# Designing a minibinder against phosphoribosylglycinamide formyltransferase

The target was phosphoribosylglycinamide formyltransferase from Bacteroidota.

Target sequence: MIEKNLIVFASGAGSNAQQIINYFRNKKDIKVALIVCNNPKAGVLEIAANEQIPVMLINKEKFLSDDFPDEMDTYHPALIVLAGFLWKIPERMVQKFTGKIVNLHPALLPAYGGKGMYGANVHNAVINAKEKESGITIHFVDEKYDHGQIILQARCSLDENETAETLGKKIHKLEHTYFPKAIEQILHDIYPE

Starting binder sequence: MSYYYTVEDYERILELLEEKFGVEYQDVVIHPYDGYFIVEFKDKNGKLRKFKIFADDFSMEEQ

Predicted starting complex, target first:
Amino acid sequence: MIEKNLIVFASGAGSNAQQIINYFRNKKDIKVALIVCNNPKAGVLEIAANEQIPVMLINKEKFLSDDFPDEMDTYHPALIVLAGFLWKIPERMVQKFTGKIVNLHPALLPAYGGKGMYGANVHNAVINAKEKESGITIHFVDEKYDHGQIILQARCSLDENETAETLGKKIHKLEHTYFPKAIEQILHDIYPE
Amino acid sequence: MSYYYTVEDYERILELLEEKFGVEYQDVVIHPYDGYFIVEFKDKNGKLRKFKIFADDFSMEEQ
């Protein structure tokens, strides 16, 4: 039995990182080995501290450096998980970890993807377009953002008087329900026992 | 015996590293434990350093 390390990348409050940690706490062969964060004031740091998970703090220069992918590899990641991480993954990083980087997007891709579509911006766009449904997309990351293979989509309906705030709560519920399970399934598919 | 940490503890650690070693964060690894942190970084000379930093008074002990 080989322990499978997750590296979780996050930029913000880290609610999905918390749910991933919770889900795998009692799983013997899968753990969150490292949290990588690009904001020294992000709430995910408090989560990592109180879960006793190491944190790597990075700036843009380090993230884009030629040696960063090799540094990630020293943690032996079974999967790299983007959970509210706001920077585009460099091509060299994607190439080194082909088929091993997954992202969660709070919309039904290909709609509402691309530049500027993160956080509440996504929910506002969905509400302003008067959509009848929204959801989440879990997908592999490739060289073109938003073009990676879709792994799973989960949907919710919008109420007639839905707001960006109430939609955000529905989306968080989907994320917390599906993202940790999807990670586990992906690992079983990549590393069959 | 359980410590509760906040973002301010990380900020304090980064300030301490900058003050004592002149290190800006860009590859600082902080591993929290109950009552202390293990911190790994590269100093001004490019040497990899590892310190234990005690949570109650932020005193440092090189590992």
């Amino acid at each position: 039995m080989i322990e499978k390390n997750l590296i979780v990348f996050a930029s913000g409050a880290g609610s999905n990182a918390q749910q991933i940690i919770n889900y795998f706490r009692n799983k013997k062969d899968i753990k969150v080995a490292l949290i990588v964060c690009n904001n020294p004031k992000a709430g995910v740091l408090e989560i990592a501290a109180n879960e006793q998970i190491p944190v790597m703090l990075i700036n843009k220069e380090k993230f884009l450096s030629d040696d960063f992918p090799d540094e990630m590899d020293t943690y032996h990641p079974a999967l790299i998980v983007l959970a509210g991480f706001l920077w585009k993954i460099p091509e060299r990083m994607v190439q080194k970890f082909t088929g091993k980087i997954v992202n969660l997007h709070p919309a039904l891709l290909p709609a509402y993807g691309g530049k500027g579509m993160y956080g509440a911006n996504v929910h506002n766009a969905v509400i302003n377009a008067k959509e009848k449904e929204s959801g989440i997309t879990i997908h592999f990351v490739d060289e073109k953002y938003d073009h990676g293979q879709i792994i799973l989509q989960a949907r919710c309906s919008l109420d007639e008087n839905e707001t960006a705030e109430t939609l955000g709560k529905k989306i968080h519920k989907l994320e917390h329900t599906y993202f940790p399970k999807a990670i586990e399934q992906i690992l079983h598919d990549i590393y069959p026992e | 015996m359980s410590y509760y940490y906040t973002v301010e503890d990380y900020e304090r650690i980064l300030e301490l590293l900058e003050e004592k070693f002149g290190v800006e964060y860009q590859d600082v690894v902080i591993h929290p434990y109950d009552g202390y942190f293990i911190v790994e970084f590269k100093d001004k000379n490019g040497k990899l350093r590892k310190f234990k930093i005690f949570a109650d008074d932020f005193s440092m002990e090189e590992q």

All structures and binding outcomes here are a computer model's predictions, not measurements.

## The N-terminal loop, first helix and P32

The first candidate carried Y5L, in the binder's N-terminal loop. Y5 had rested against target A49, with a backbone hydrogen bond to target N50. Compared with the starting sequence, its predicted binding was judged worse. No reliable bound structure emerged, so any reason is tentative, but leucine may have been a poor substitute for a flat ring.

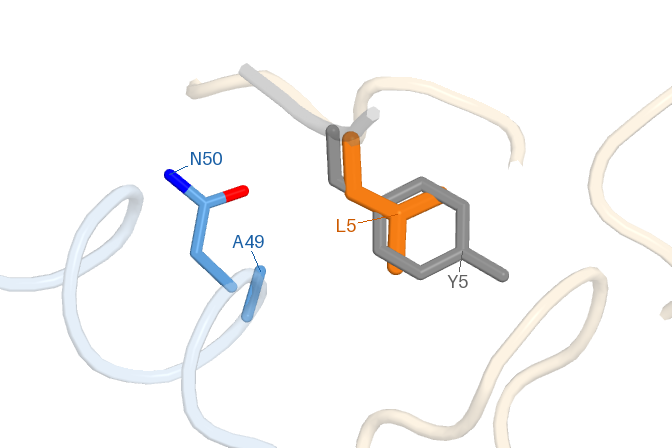
Y5L near target A49 and N50, with the old side chain gray, the new one orange and target residues blue. Each close-up shows one of several predicted models, with close polar atoms joined by dashes; some don't hold up in repeat predictions, and the text doesn't count them.

V7D put a carboxylate in the binder's first helix, where valine had touched target K41. The predicted verdict was unfavorable. The complex could not be modelled with confidence. Although a nearby lysine suggests a salt bridge, its long hydrocarbon stem may have been better served by a small nonpolar neighbor.

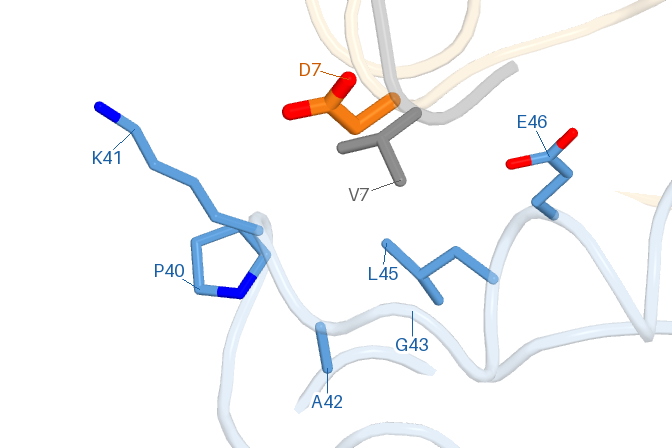
V7D beside target P40, K41 and E46.

The binder was next changed by P32Y, in its first strand, where proline had nestled against target A49, Q52 and I53. What followed was a large impairment of predicted binding. No dependable placement was found, perhaps because tyrosine was too bulky for the site.

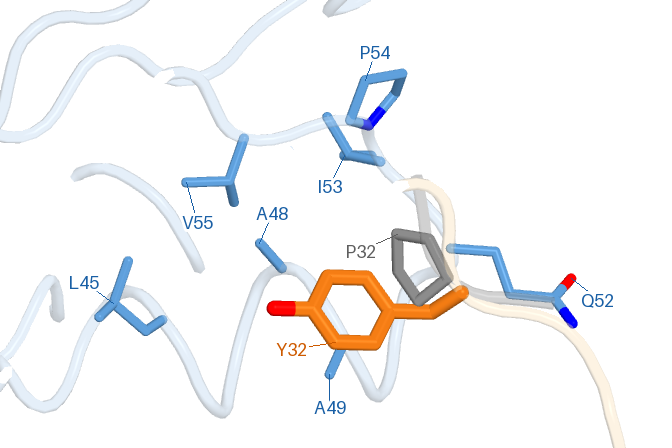
P32Y among target A49, Q52 and I53.

Y10F removed a hydroxyl from the binder's first helix. Y10 had lain against target L45, A49 and V55 and hydrogen-bonded to the backbone of A49. The replacement was predicted to be strongly affinity-enhancing, and this candidate became the parent sequence, the basis for further changes. F10 kept all three packing partners without the hydrogen bond. Burying a hydroxyl means stripping away its water, and here the bond probably had not repaid that cost.

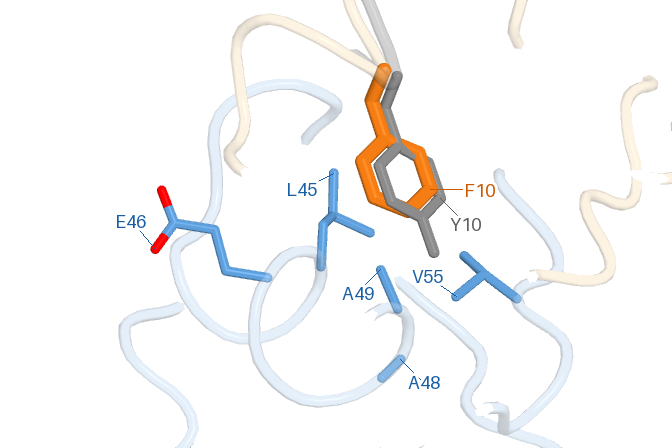
Y10F against target L45, A49 and V55.

P32Q placed a flexible, polar side chain where the binder's proline had met target A49, Q52 and I53. In predicted binding, it fell far short of the parent sequence. Its position on the target was uncertain. With glutamine and tyrosine both disfavored, proline's compact shape or its restraint of the backbone seemed to matter.

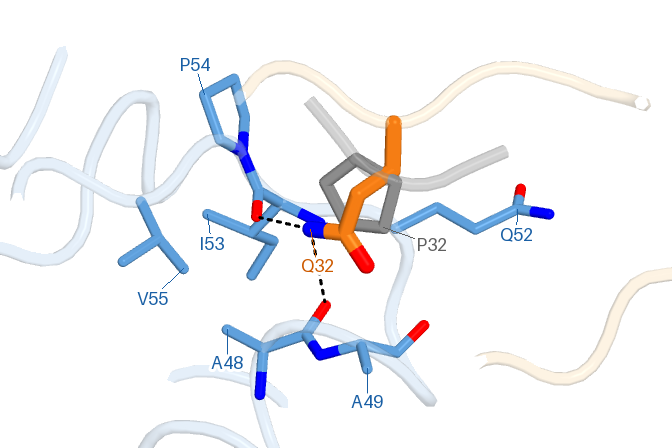
P32Q near target A49, Q52 and I53.

## The first strand and the loop leading into it

Q26N shortened a binder loop residue that had leaned on target N59. This candidate appeared about as potent as the parent sequence in modelled binding, and was not carried forward. N26 still touched N59, suggesting that the amide's exact reach mattered little.

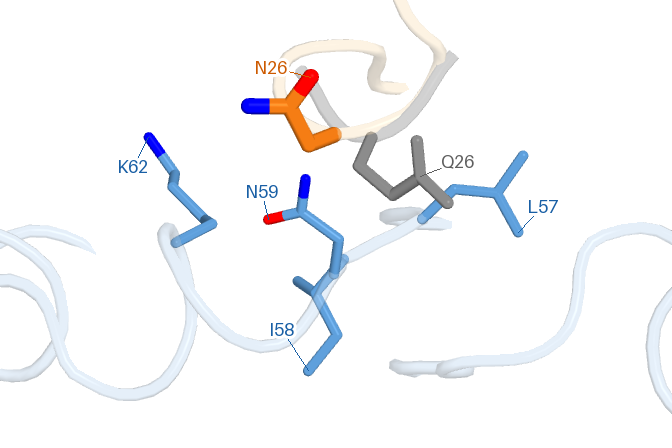
Q26N beside target N59 and K62.

V28I added one carbon in the binder's first strand, where V28 had shared a backbone hydrogen bond with target L57. Set against the parent sequence, its predicted binding was judged better, and V28I was kept alongside Y10F. I28 made the same bond, so the contacts did not explain the gain. Isoleucine may have improved the packing that supported the strand.

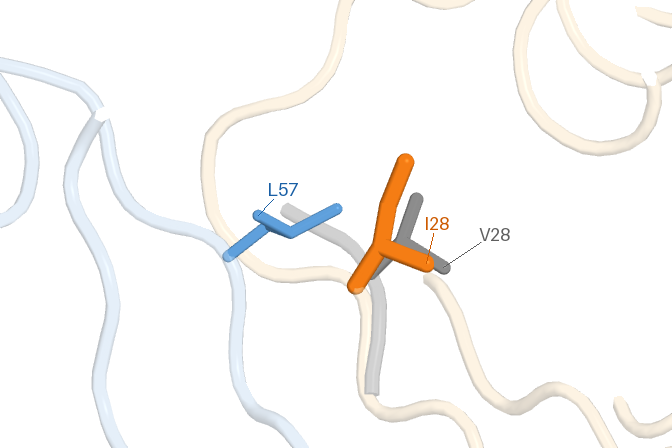
V28I next to target L57.

Further along that strand, H31D replaced a histidine that had rested on target P54. The computed verdict on binding was unfavorable. D31 still touched P54, leaving the cause unclear, although aspartate offers less surface than a ring and is generally a poor strand former.

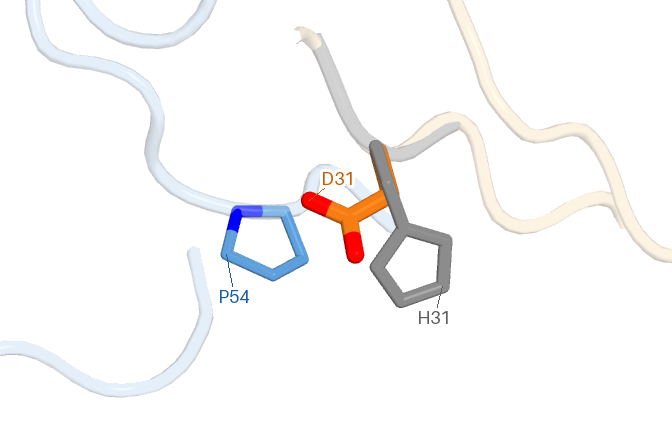
H31D next to target P54.

Q26G removed the side chain from a binder glutamine that, in the current parent sequence, both touched and hydrogen-bonded to target N59. Predicted binding was enhanced, and Q26G joined Y10F and V28I in the parent sequence. G26 formed a backbone-to-backbone hydrogen bond with N59, while binder Y25 lost contact with target L57. Glycine adopts backbone angles that strain other residues, which probably let the loop extend the pairing between the chains.

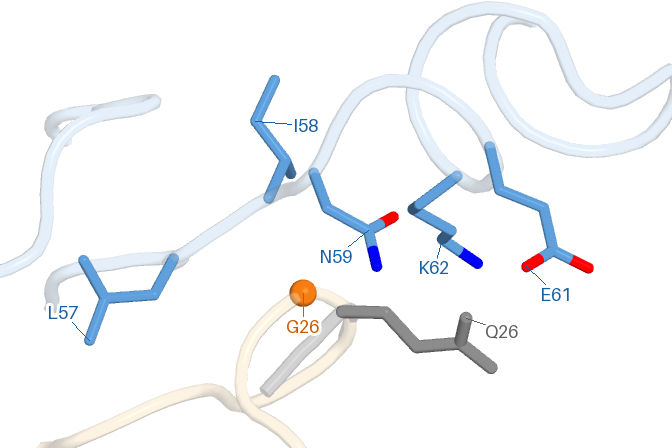
Q26G alongside target L57, I58, N59 and K62.

G26I put a branched side chain on that glycine, whose backbone had bonded to target N59. It was classed as affinity-reducing in the prediction. I26 touched target I58, N59 and K62 and made a backbone hydrogen bond to K62, but the bond to N59 disappeared. Binder Y25 shifted from target P40 to L57, and binder T6 and L14 lost target E46 and L57, respectively. The new local contacts apparently came at the expense of the wider fit.

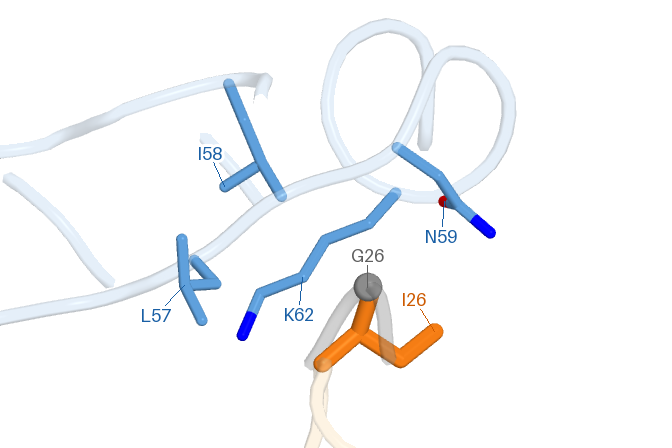
G26I against target I58, N59 and K62.

I30T made a binder strand residue smaller and more polar, where I30 had paired its backbone with target V55. Predicted binding underperformed the parent sequence by a wide margin. T30 kept that bond, but binder G26 and D27 lost their backbone bonds to target N59 and L57, and D27 no longer packed against target K62. Isoleucine's nonpolar bulk may have held the whole strand in place.

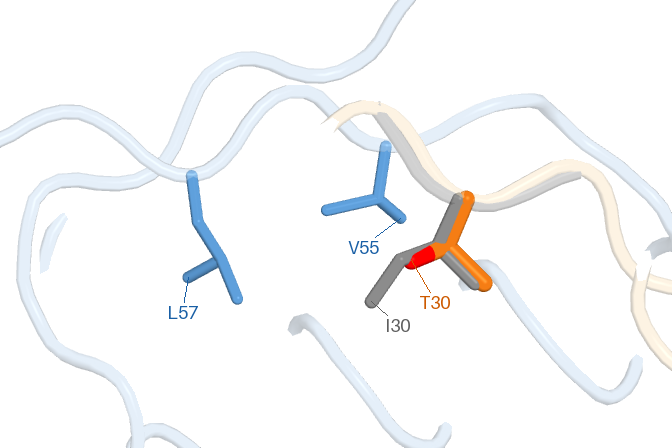
I30T near target V55 and L57.

## The binder's face toward target residues 41 to 55

F10I exchanged the binder ring that had covered target L45, A49 and V55 for an aliphatic side chain. The candidate was expected to bind about as potently as the parent sequence, which retained F10. I10 reached only L45, and binder Y4 and T6 stopped packing against target E46. Nonpolar character therefore seemed more important here than aromaticity.

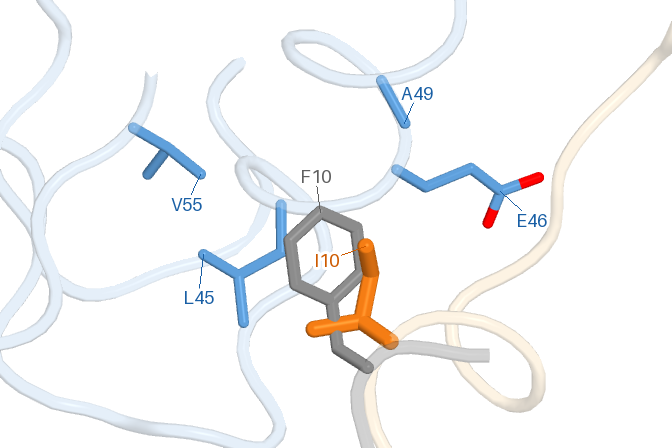
F10I facing target L45, A49 and V55.

V7W greatly enlarged the binder helix residue that had touched target K41. Relative to the parent sequence, its predicted binding was judged far worse. W7 still touched K41, so the contacts gave no clear cause. Together with V7D, the result suggested a need for a side chain both small and nonpolar.

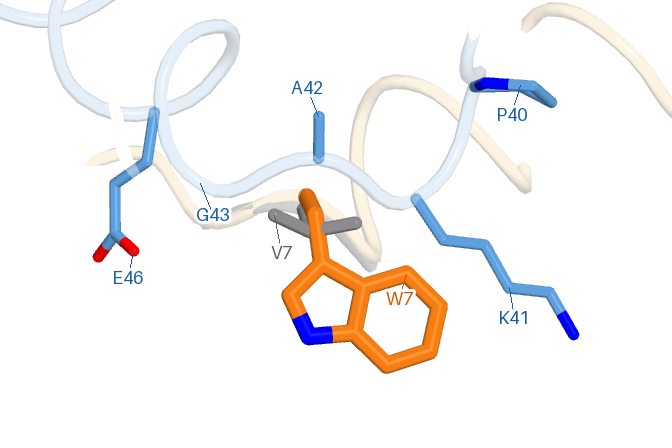
V7W beside target P40, K41 and E46.

Y5W enlarged the ring of the binder loop residue that had lain on target A49 and made a backbone hydrogen bond to target N50. The predicted verdict was strongly unfavorable. W5 preserved both interactions and binder F37 gained target A49, but binder T6 and F10 lost target E46 and V55, respectively. The indole may have displaced its neighbors, and given Y5L, tyrosine's particular shape seemed preferred.

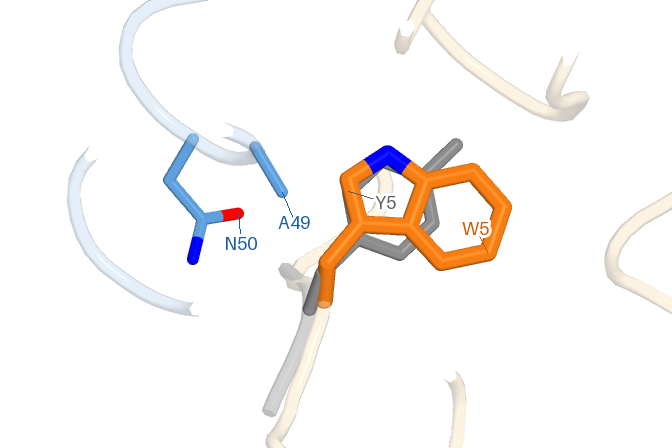
Y5W near target A49 and N50.

## The two ends of the first strand

The binder was changed by D34Y in the loop after the strand, where aspartate had only grazed target Q52. The result was impaired binding in the prediction. Y34 also made only marginal contact with Q52, and binder Y4 lost its hydrogen bond to target E46. The added ring apparently found little useful surface.

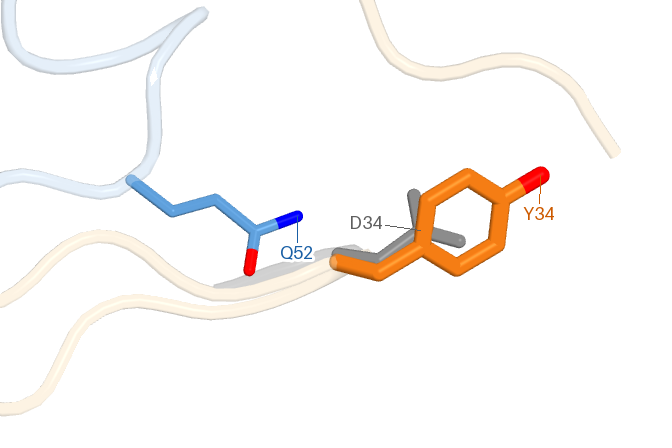
D34Y next to target Q52.

D34L put leucine in place of the same binder aspartate, at the fringe of target Q52. It was predicted to reduce affinity. L34 made fuller contact with Q52, but binder T6 parted from target E46, and binder F10 from target V55. Both replacements suggested that a small, charged residue suited this loop better than a larger, more hydrophobic one.

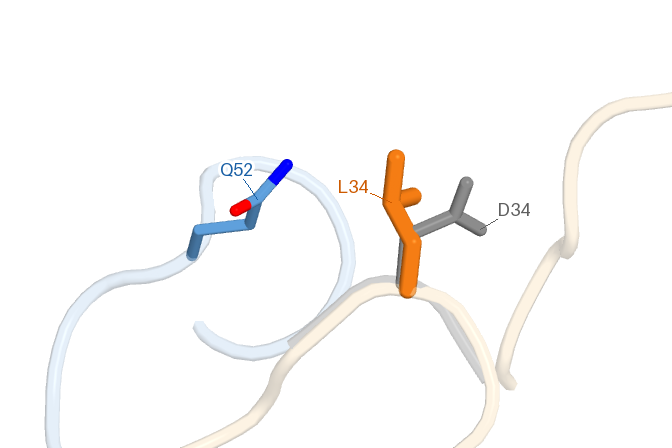
D34L next to target Q52.

P32Y was then made in the parent sequence carrying Y10F, Q26G and V28I, whose proline still sat against target A49, Q52 and I53. Its predicted binding greatly underperformed that sequence. Again no trustworthy complex emerged, suggesting that gains elsewhere could not make up for losing proline's compact fit.

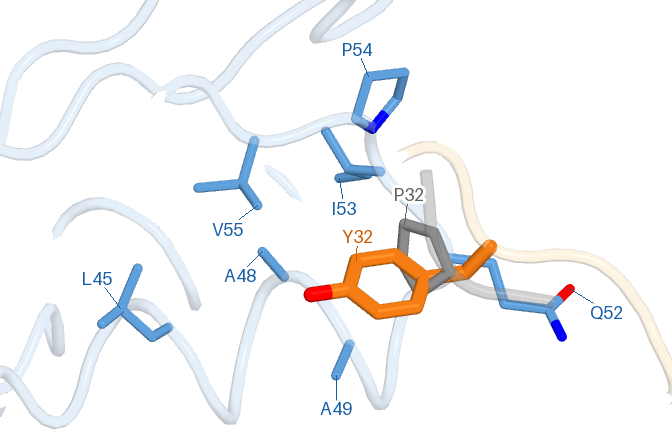
P32Y among target A49, Q52, I53 and P54.

G26D introduced a negative charge where the binder's glycine had bonded to the backbone of target N59. The candidate was predicted to bind less potently than the parent sequence. D26 lost that bond and merely brushed target L57, N59 and K62, while binder Y25 regained L57. As with isoleucine, adding a side chain probably disfavored the loop shape that glycine allowed.

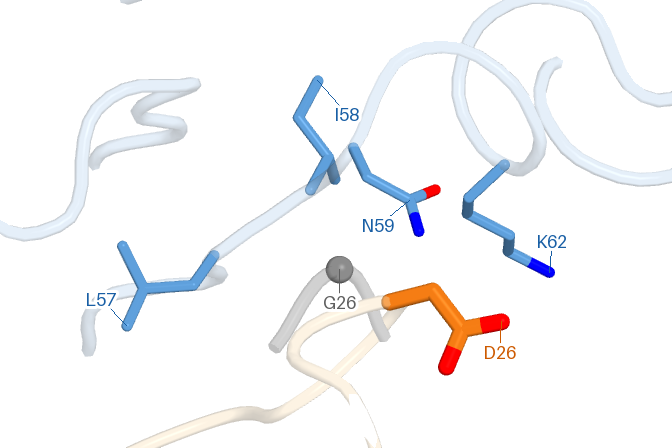
G26D near target L57, N59 and K62.

## The interface as a whole

The best design combined Y10F, Q26G and V28I. Its predicted binding was far better than the starting binder's, and its interface was modelled with confidence.

Final binder sequence: MSYYYTVEDFERILELLEEKFGVEYGDIVIHPYDGYFIVEFKDKNGKLRKFKIFADDFSMEEQ

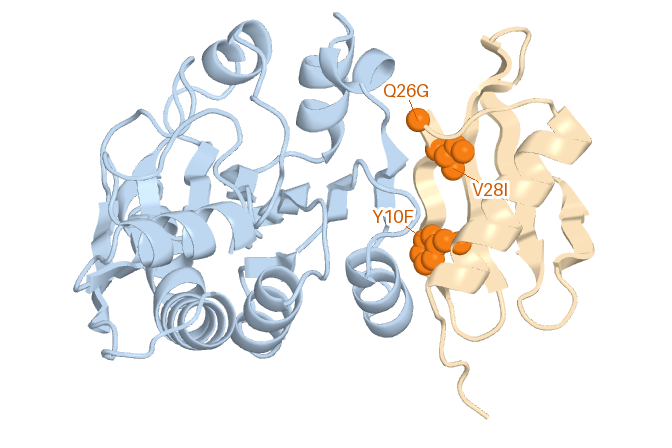
The whole final complex, with the target pale blue, the binder pale orange and the side chains changed by Y10F, Q26G and V28I as orange spheres.

The predictions favored a binder that pairs its backbone with the target's, joining binder G26 to target N59, binder D27 and I28 to target L57, and binder I30 to target V55. This stretch did best with glycine at 26 and isoleucine at 28 and 30, followed by histidine at 31 against target P54 and proline at 32 against target A49, Q52 and I53. Binder D27 also formed a salt bridge with target K62, though it was never varied.

Elsewhere in the binder, the predictions favored phenylalanine or isoleucine at 10 against target L45, a small nonpolar valine at 7 beside target K41, and tyrosine at 5 over target A49. They argued against a hydroxyl at binder position 10 or 30, aspartate at 7, 26 or 31, tryptophan at 5 or 7, hydrophobic bulk at 26 or 34, and giving up P32. Preserving the backbone pairing and the surrounding fit appeared to matter more than adding contacts at any one residue.